User: The target is 4-carboxymuconolactone decarboxylase from Pseudomonadota: MDRKTRSFLNLAMICALNRPHELKLHIRGAINNGLTKDEIKEVFLQAAVYCGAPAAVDSFRIANEVFAEMEK

The starting nanobody, numbered sequentially, is: QVQLVESGGGLVQAGGSLRLSCTASGYPISKLIMAWYRQAPGKERELVAAINIEDFPVYADSVKGRFTISRDNTKNTVSLQMDSLKPEDTAVYYCNADRPDEATGRYEPFWGQGTQVTVSS

Folding the sequences together gives this model.
Amino acid sequence: MDRKTRSFLNLAMICALNRPHELKLHIRGAINNGLTKDEIKEVFLQAAVYCGAPAAVDSFRIANEVFAEMEK
Amino acid sequence: QVQLVESGGGLVQAGGSLRLSCTASGYPISKLIMAWYRQAPGKERELVAAINIEDFPVYADSVKGRFTISRDNTKNTVSLQMDSLKPEDTAVYYCNADRPDEATGRYEPFWGQGTQVTVSS
């Protein structure tokens, strides 16, 4: 399993487990592994269907925070 | 105990607009995570838009810039304004609410019955 595919899976699992601190670290790691912001957001949209809107919305908030931090 | 009733669906031509409404009873929407999902025949259900208790919205990429989710706490209603509609937007749209249970840390989901949106070319 390549690093990019592993990052997709880890983001989905951490989103579903509702682990915000771990999620921040793995979003940074996903960017470093070559995932785009859009690809990361698609993970959370998919998670909403199976895991519910609350986890997905919270994951979007956290991702936006990380994206802003990385742009400085 | 939370009841959700959707309205505003119908038939519209491509490029047109519709406003869906979902009225909640039995619980204040100010304390719910509200969402719109849709499902077209033969396709999986997908999230269209969601809004949390702090009014932070989320949108599917396919509707971003065209759809707007909003809530009116005085009417206990969440709305989805759908502009620049495309035939691909044809689906049954479902209102969803998730109520937090602080004792368990889980959310209890509630669903409306769905409203049909049909966009003709």
């Amino acid at each position: 399993m390549d690093r990019k595919t592993r990052s997709f899976l880890n983001l989905a699992m951490i989103c579903a487990l509702n682990r915000p601190h771990e999620l921040k670290l793995h979003i940074r790691g996903a960017i470093n592994n070559g995932l785009t912001k859009d690809e990361i957001k698609e993970v959370f949209l998919q998670a909403a269907v199976y895991c519910g809107a609350p986890a997905a919305v919270d994951s979007f908030r956290i991702a936006n925070e990380v994206f802003a931090e990385m742009e400085k | 105990q939370v009841q959700l009733v959707e309205s505003g669906g119908g038939l519209v031509q491509a490029g047109g607009s519709l406003r869906l409404s979902c009225t909640a009873s039995g619980y204040p929407i100010s304390k719910l995570i509200m969402a719109w999902y849709r499902q077209a025949p033969g396709k999986e259900r997908e999230l269209v838009a969601a809004i949390n208790i702090e009014d932070f919205p989320v949108y599917a990429d396919s509707v971003k810039g065209r759809f707007t989710i909003s809530r009116d706490n005085t009417k206990n209603t969440v709305s989805l304004q759908m502009d620049s509609l495309k035939p691909e937007d044809t689906a049954v749209y479902y209102c969803n609410a998730d109520r937090p249970d602080e004792a368990t840390g889980r959310y209890e989901p509630f669903w409306g019955q769905g409203t049909q949106v049909t966009v003709s070319s």

Model: The structures are all models, so every effect on binding is a prediction rather than a measurement.

User: Evaluate valine in place of the binder's Ala35 with glycine in place of Asn52: better, worse or equivalent?

Model: A far worse predicted binder. Ala35 in CDR1 grazes target Ala53, and Asn52 in CDR2 rests on target Val57. The variant has no reliable pose, so crowding by valine and lost packing at glycine are only possibilities.

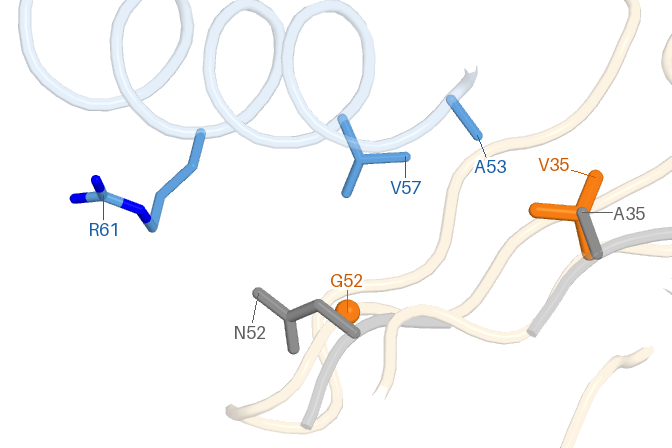
Gly52 and Val35 near target Ala53, Val57 and Arg61, with old side chains gray, new ones orange and target residues blue. Dashes in these pictures mark polar contacts in a single prediction; the discussion ignores those that don't recur across predictions.

User: Does asparagine in place of Val58, with glycine in place of Asp98, bind more tightly or more loosely?

Model: Much more loosely, by prediction, and its placement is uncertain. Val58 in CDR2 sits against target Val57 and Phe60, a greasy patch that probably disfavors an amide. Glycine removes the CDR3 side chain touching target Pro54.

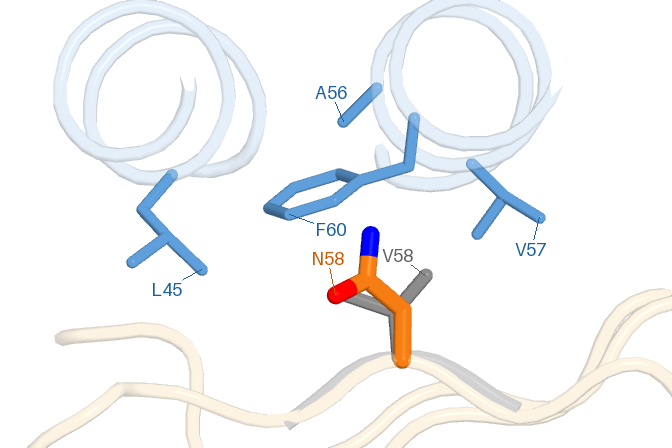
Asn58, overlaid on the earlier pose, with target Ala56, Val57 and Phe60.

User: Describe the affinity change from leucine in place of Tyr59 and phenylalanine in place of Asp98.

Model: Predicted affinity falls. Phe98 keeps target Pro54 and adds Gly52 and Ala53, but CDR2 position 59 loses its faint touch on target Leu45. Binder Ile33 also leaves target Ala53, and binder Glu44 loses its hydrogen bond to target Tyr50, suggesting a shifted fit.

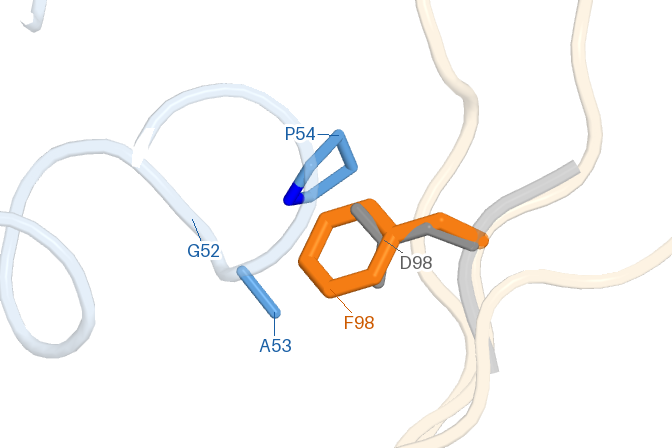
Phe98 with target Gly52, Ala53 and Pro54.

User: Evaluate glycine in place of Ala35 with lysine in place of Tyr107.

Model: A worse predicted binder. Gly35 no longer brushes target Ala53, and Lys107 in CDR3 gives up tyrosine's packing on target Pro54. Aromatic rings nest well against proline, which may explain part of the loss.

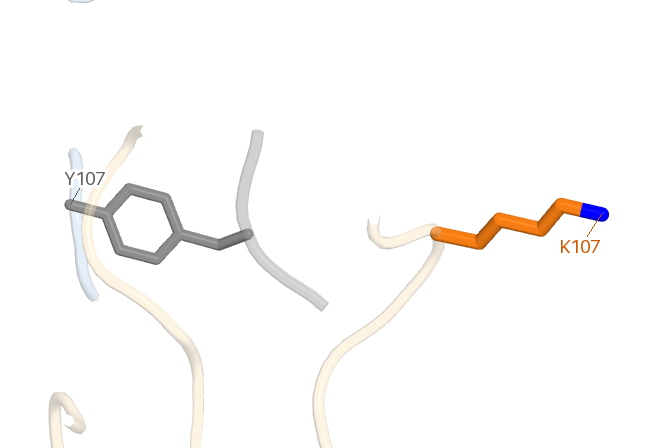
Lys107, with the old binder overlaid on the new pose.

User: Is binding tighter or looser with serine in place of Ile33 and leucine in place of Asn52?

Model: Far looser in the model, with no dependable pose. Ile33 in CDR1 covers target Ala53 and Pro54, nonpolar surface that small, polar serine should cover poorly. Leucine may also fit badly beside target Val57.

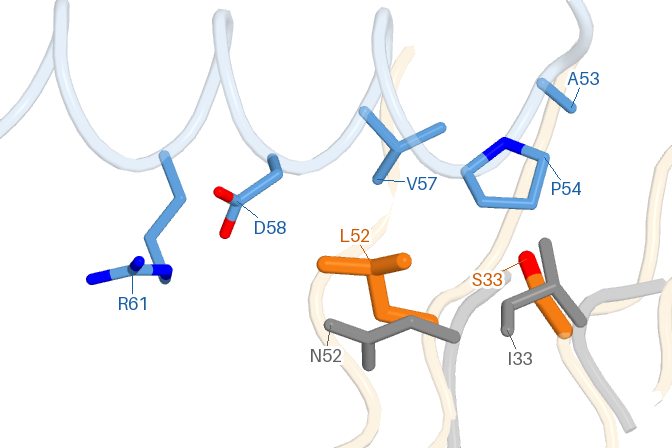
Leu52 and Ser33 with target Ala53, Pro54 and Val57.

User: Describe the effect of glycine in place of Ile33 and phenylalanine in place of Tyr107.

Model: Predicted affinity falls sharply, and the pose is unresolved. Both original residues touch target Pro54. Phenylalanine keeps the ring while glycine removes a whole side chain, making glycine the likelier cause.

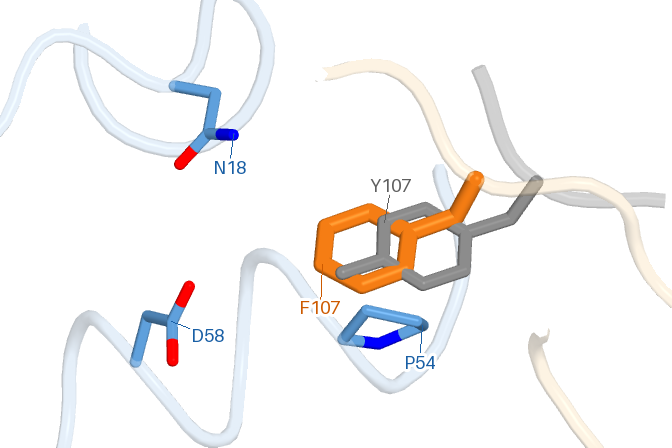
Phe107 with target Asn18, Pro54 and Asp58.

User: Evaluate serine in place of Ala50 and serine in place of Glu54, both in CDR2.

Model: A far worse predicted binder, with no trustworthy pose. Ala50 only skims target Ala53 and Val57, and Glu54 has no lasting contact, so the contacts don't explain a loss this large.

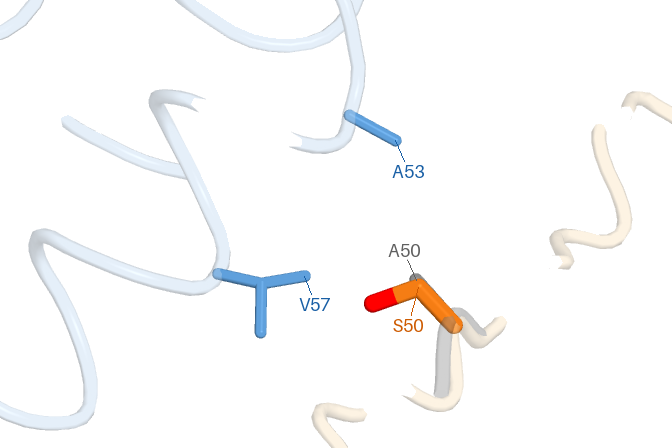
Ser50, overlaid on the earlier pose, with target Ala53 and Val57.

User: Tighter or looser with phenylalanine in place of Ile33 and arginine in place of Phe56?

Model: Much looser, the prediction says, without a settled pose. Phe56 in CDR2 lies across target Val57, Phe60 and Arg61, so arginine would bring like charges together. Phe33 may also be too bulky against target Ala53 and Pro54.

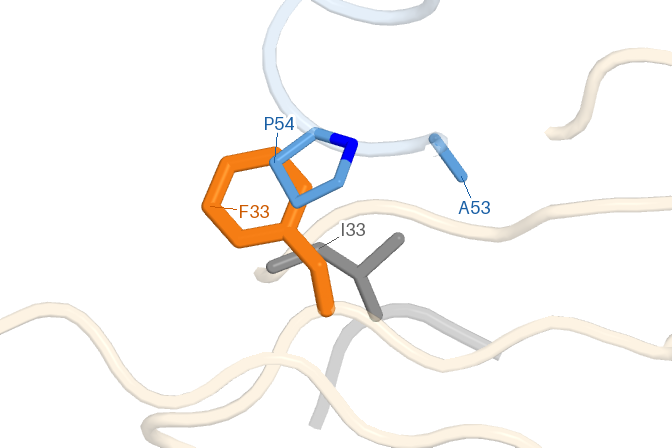
Phe33 with target Ala53 and Pro54.

User: Describe what follows from leucine in place of Asn52 and glutamate in place of Asp98.

Model: Predicted affinity drops steeply, leaving the pose unclear. Leucine removes the polar group beside target Val57, and glutamate lengthens the side chain at target Pro54. Both Leu52 variants fare badly, though neither isolates it.

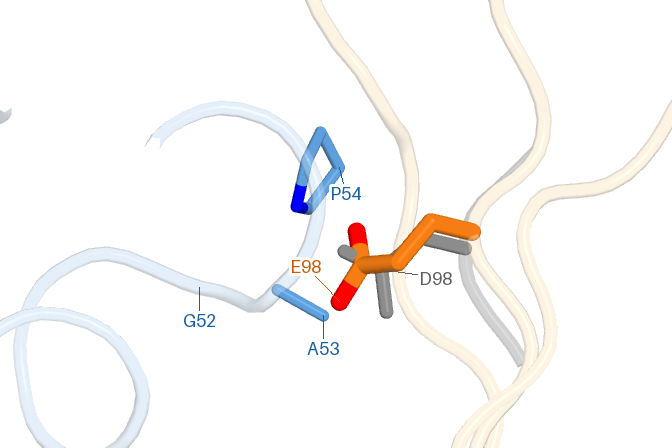
Glu98 with target Gly52, Ala53 and Pro54.

User: Evaluate methionine in place of Ile33 with glycine in place of Asp98.

Model: A far worse predicted binder. Met33 keeps target Pro54 but trades Ala53 for Val57, while Gly98 loses touch with the target. Thinner coverage of target Ala53 and Pro54 is a plausible cause.

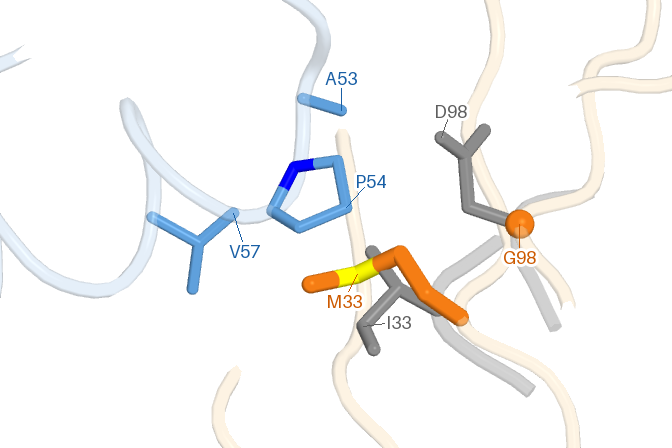
Met33 and Gly98 with target Ala53, Pro54 and Val57.

User: Does valine in place of Ile29, with isoleucine in place of Val58, tighten or loosen binding?

Model: It tightens predicted binding, and this variant becomes the running best. Ile58 keeps target Val57 and Phe60 and reaches Ala56 too, plausibly filling the nonpolar patch better. CDR1 position 29 has no stable contact either way. The gain comes despite losing binder Glu44's hydrogen bond to target Tyr50.

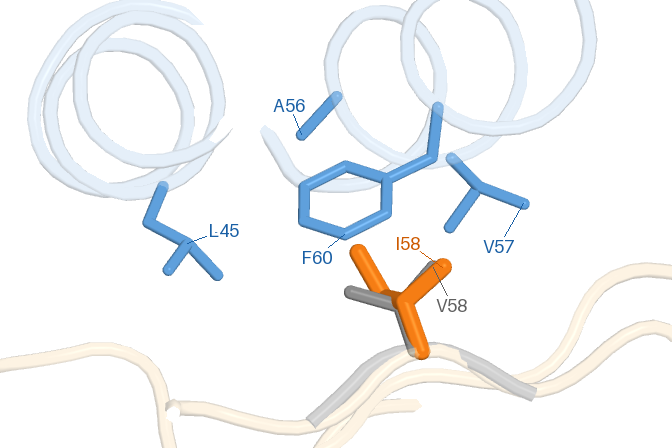
Ile58 with target Ala56, Val57 and Phe60.

User: Describe the change from serine in place of Ile58 and serine in place of Asp98.

Model: Predicted affinity falls a long way, and no convincing pose emerges. Both serines shorten packing side chains, one against target Ala56, Val57 and Phe60, the other against target Pro54. Like asparagine, serine probably leaves the greasy patch poorly covered.

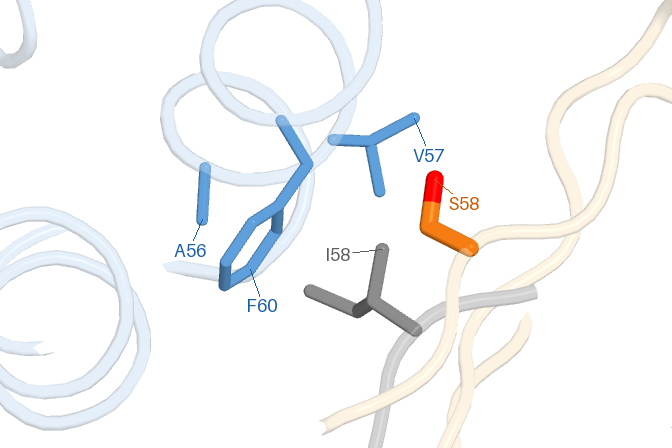
Ser58 with target Ala56, Val57 and Phe60.

User: Evaluate tryptophan in place of Ile33 with arginine in place of Tyr59.

Model: A far worse predicted binder, which cannot be placed with confidence. Tryptophan may overfill the space at target Ala53 and Pro54, while arginine puts a charge where tyrosine grazes target Leu45.

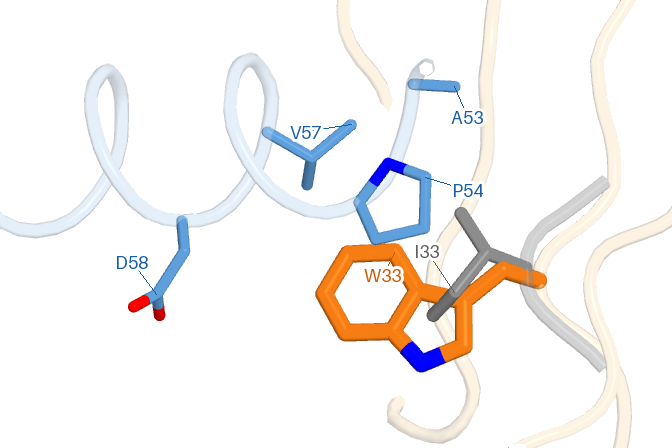
Trp33 with target Ala53, Pro54 and Val57.

User: Tighter or looser than the running best with valine in place of Ile58 and histidine in place of Tyr107?

Model: Looser, as modeled. Val58 retains target Val57 and Phe60 but loses Ala56, while His107 still meets target Pro54. That supports a role for isoleucine's extra carbon, although histidine's smaller ring could also contribute.

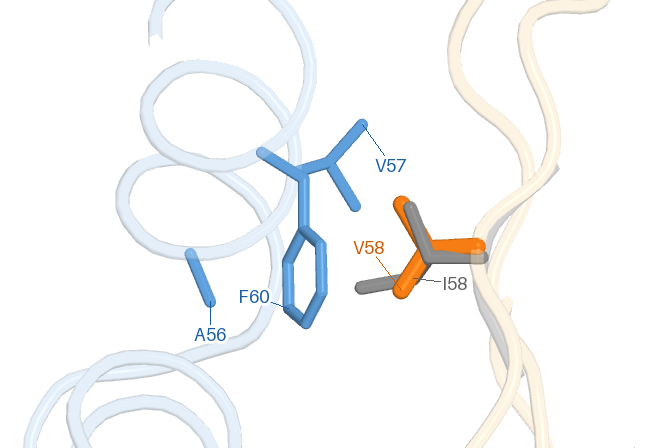
Val58 with target Ala56, Val57 and Phe60.

User: Describe the effect of valine in place of Ile33 and proline in place of Ile53.

Model: Predicted affinity rises, and both mutations join the running best. Val33 holds target Ala53 and Pro54 with a smaller branched side chain, and binder Glu44 regains its hydrogen bond to target Tyr50. Binder Pro53, like the isoleucine, makes no persistent contact but may stiffen CDR2. Either mutation could be responsible.

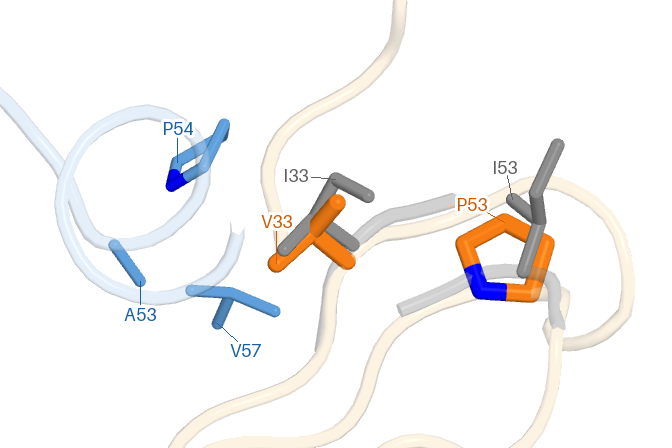
Val33 and Pro53 with target Ala53, Pro54 and Val57.

User: Evaluate aspartate in place of Asn52 with glutamate in place of Ala103.

Model: Equivalent by prediction, so neither is kept. Asp52 stays on target Val57 and adds a salt bridge to target Arg61, while CDR3 position 103 still has no regular contact. The cost of stripping water from the charges may offset the bridge.

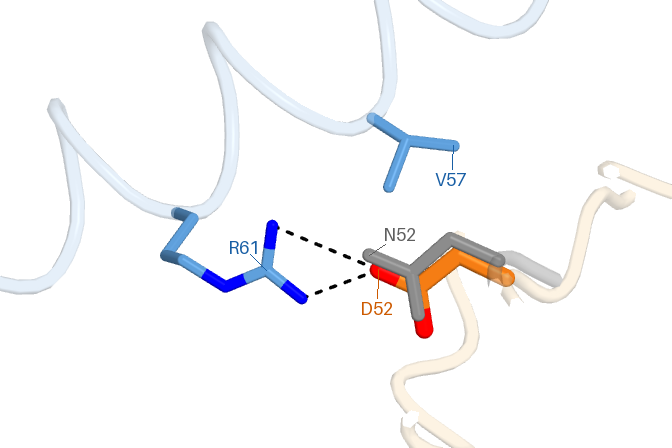
Asp52 with target Val57 and Arg61.

User: Does tryptophan in place of Val33, with isoleucine in place of Asp98, bind more tightly or more loosely?

Model: Far more loosely in the prediction, with the pose in doubt. Both original residues lie against target Pro54, and Val33 also meets target Ala53. Added bulk there may prevent a close approach.

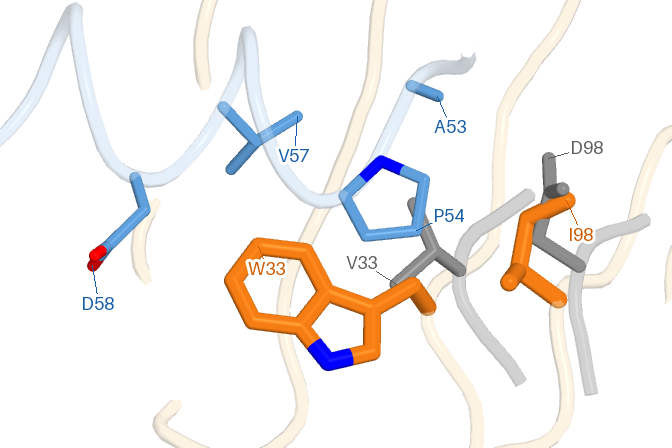
Trp33 and Ile98 with target Ala53 and Pro54.

User: Describe the change from aspartate in place of Asn96 and asparagine in place of Asp98.

Model: Predicted affinity holds steady, and the running best stays. In CDR3, position 96 still grazes target Ala53 and position 98 still leans on target Pro54. Both shapes and the net charge are preserved, so shape may matter more than where the charge sits.

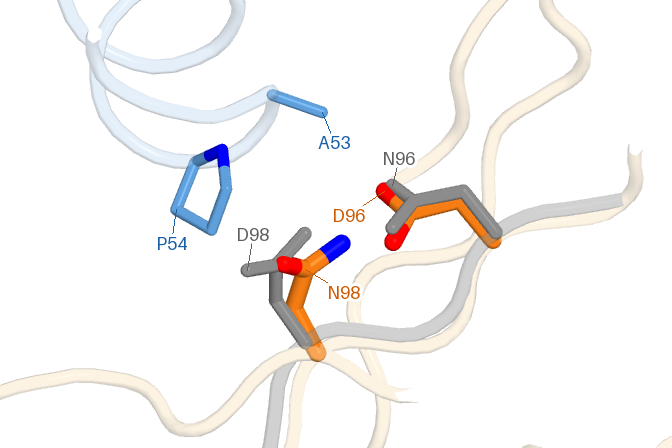
Asn98 and Asp96 with target Ala53 and Pro54.

User: Evaluate tyrosine in place of Asn52 with tyrosine in place of Phe56.

Model: A far worse predicted binder, lacking a credible pose. Tyr52 would put a large ring beside target Val57, and Tyr56 adds a hydroxyl to the ring on target Val57, Phe60 and Arg61. Crowding is plausible, but the two effects cannot be separated.

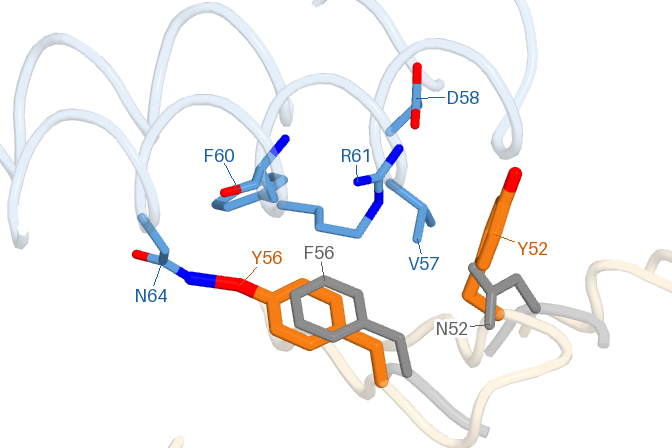
Tyr56 and Tyr52 with target Val57, Phe60 and Arg61.

User: Which design is best overall?

Model: The one carrying Val29, Val33, Pro53 and Ile58, which has a confidently modeled interface and far better predicted binding than the start: QVQLVESGGGLVQAGGSLRLSCTASGYPVSKLVMAWYRQAPGKERELVAAINPEDFPIYADSVKGRFTISRDNTKNTVSLQMDSLKPEDTAVYYCNADRPDEATGRYEPFWGQGTQVTVSS

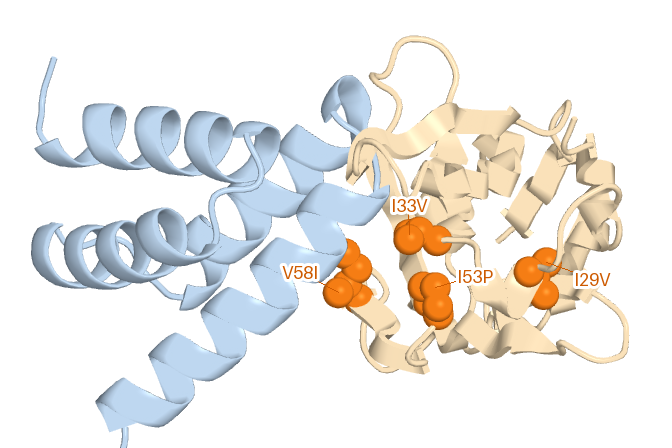
The final complex, with the target pale blue, the binder pale orange and changed side chains as orange spheres.

User: What does this target want from a binder?

Model: The predictions favor snug, mostly nonpolar packing on its helical surface. Target Ala53 and Pro54 suit a compact branched residue at binder position 33, with Pro54 also met by aspartate or asparagine at 98 and tyrosine at 107. Target Ala56, Val57 and Phe60 suit isoleucine at 58, flanked by phenylalanine at 56 and asparagine or aspartate at 52.

The framework contributes too. Binder Tyr37 and Leu47 pack against target Ala48, Tyr37 and Arg45 hydrogen-bond to the target backbone at Ala48 and Val49 respectively, and binder Glu44 bonds to target Tyr50. Binder Asp61 remains near target Asp38 and Glu42, and binder Lys64 near target Lys41, but relieving those like charges is untested.

The predictions disfavor bulky or tiny residues at 33 and 52, polar ones at 58, and reshaping 98. Because the mutations come in pairs, each of these preferences is an inference.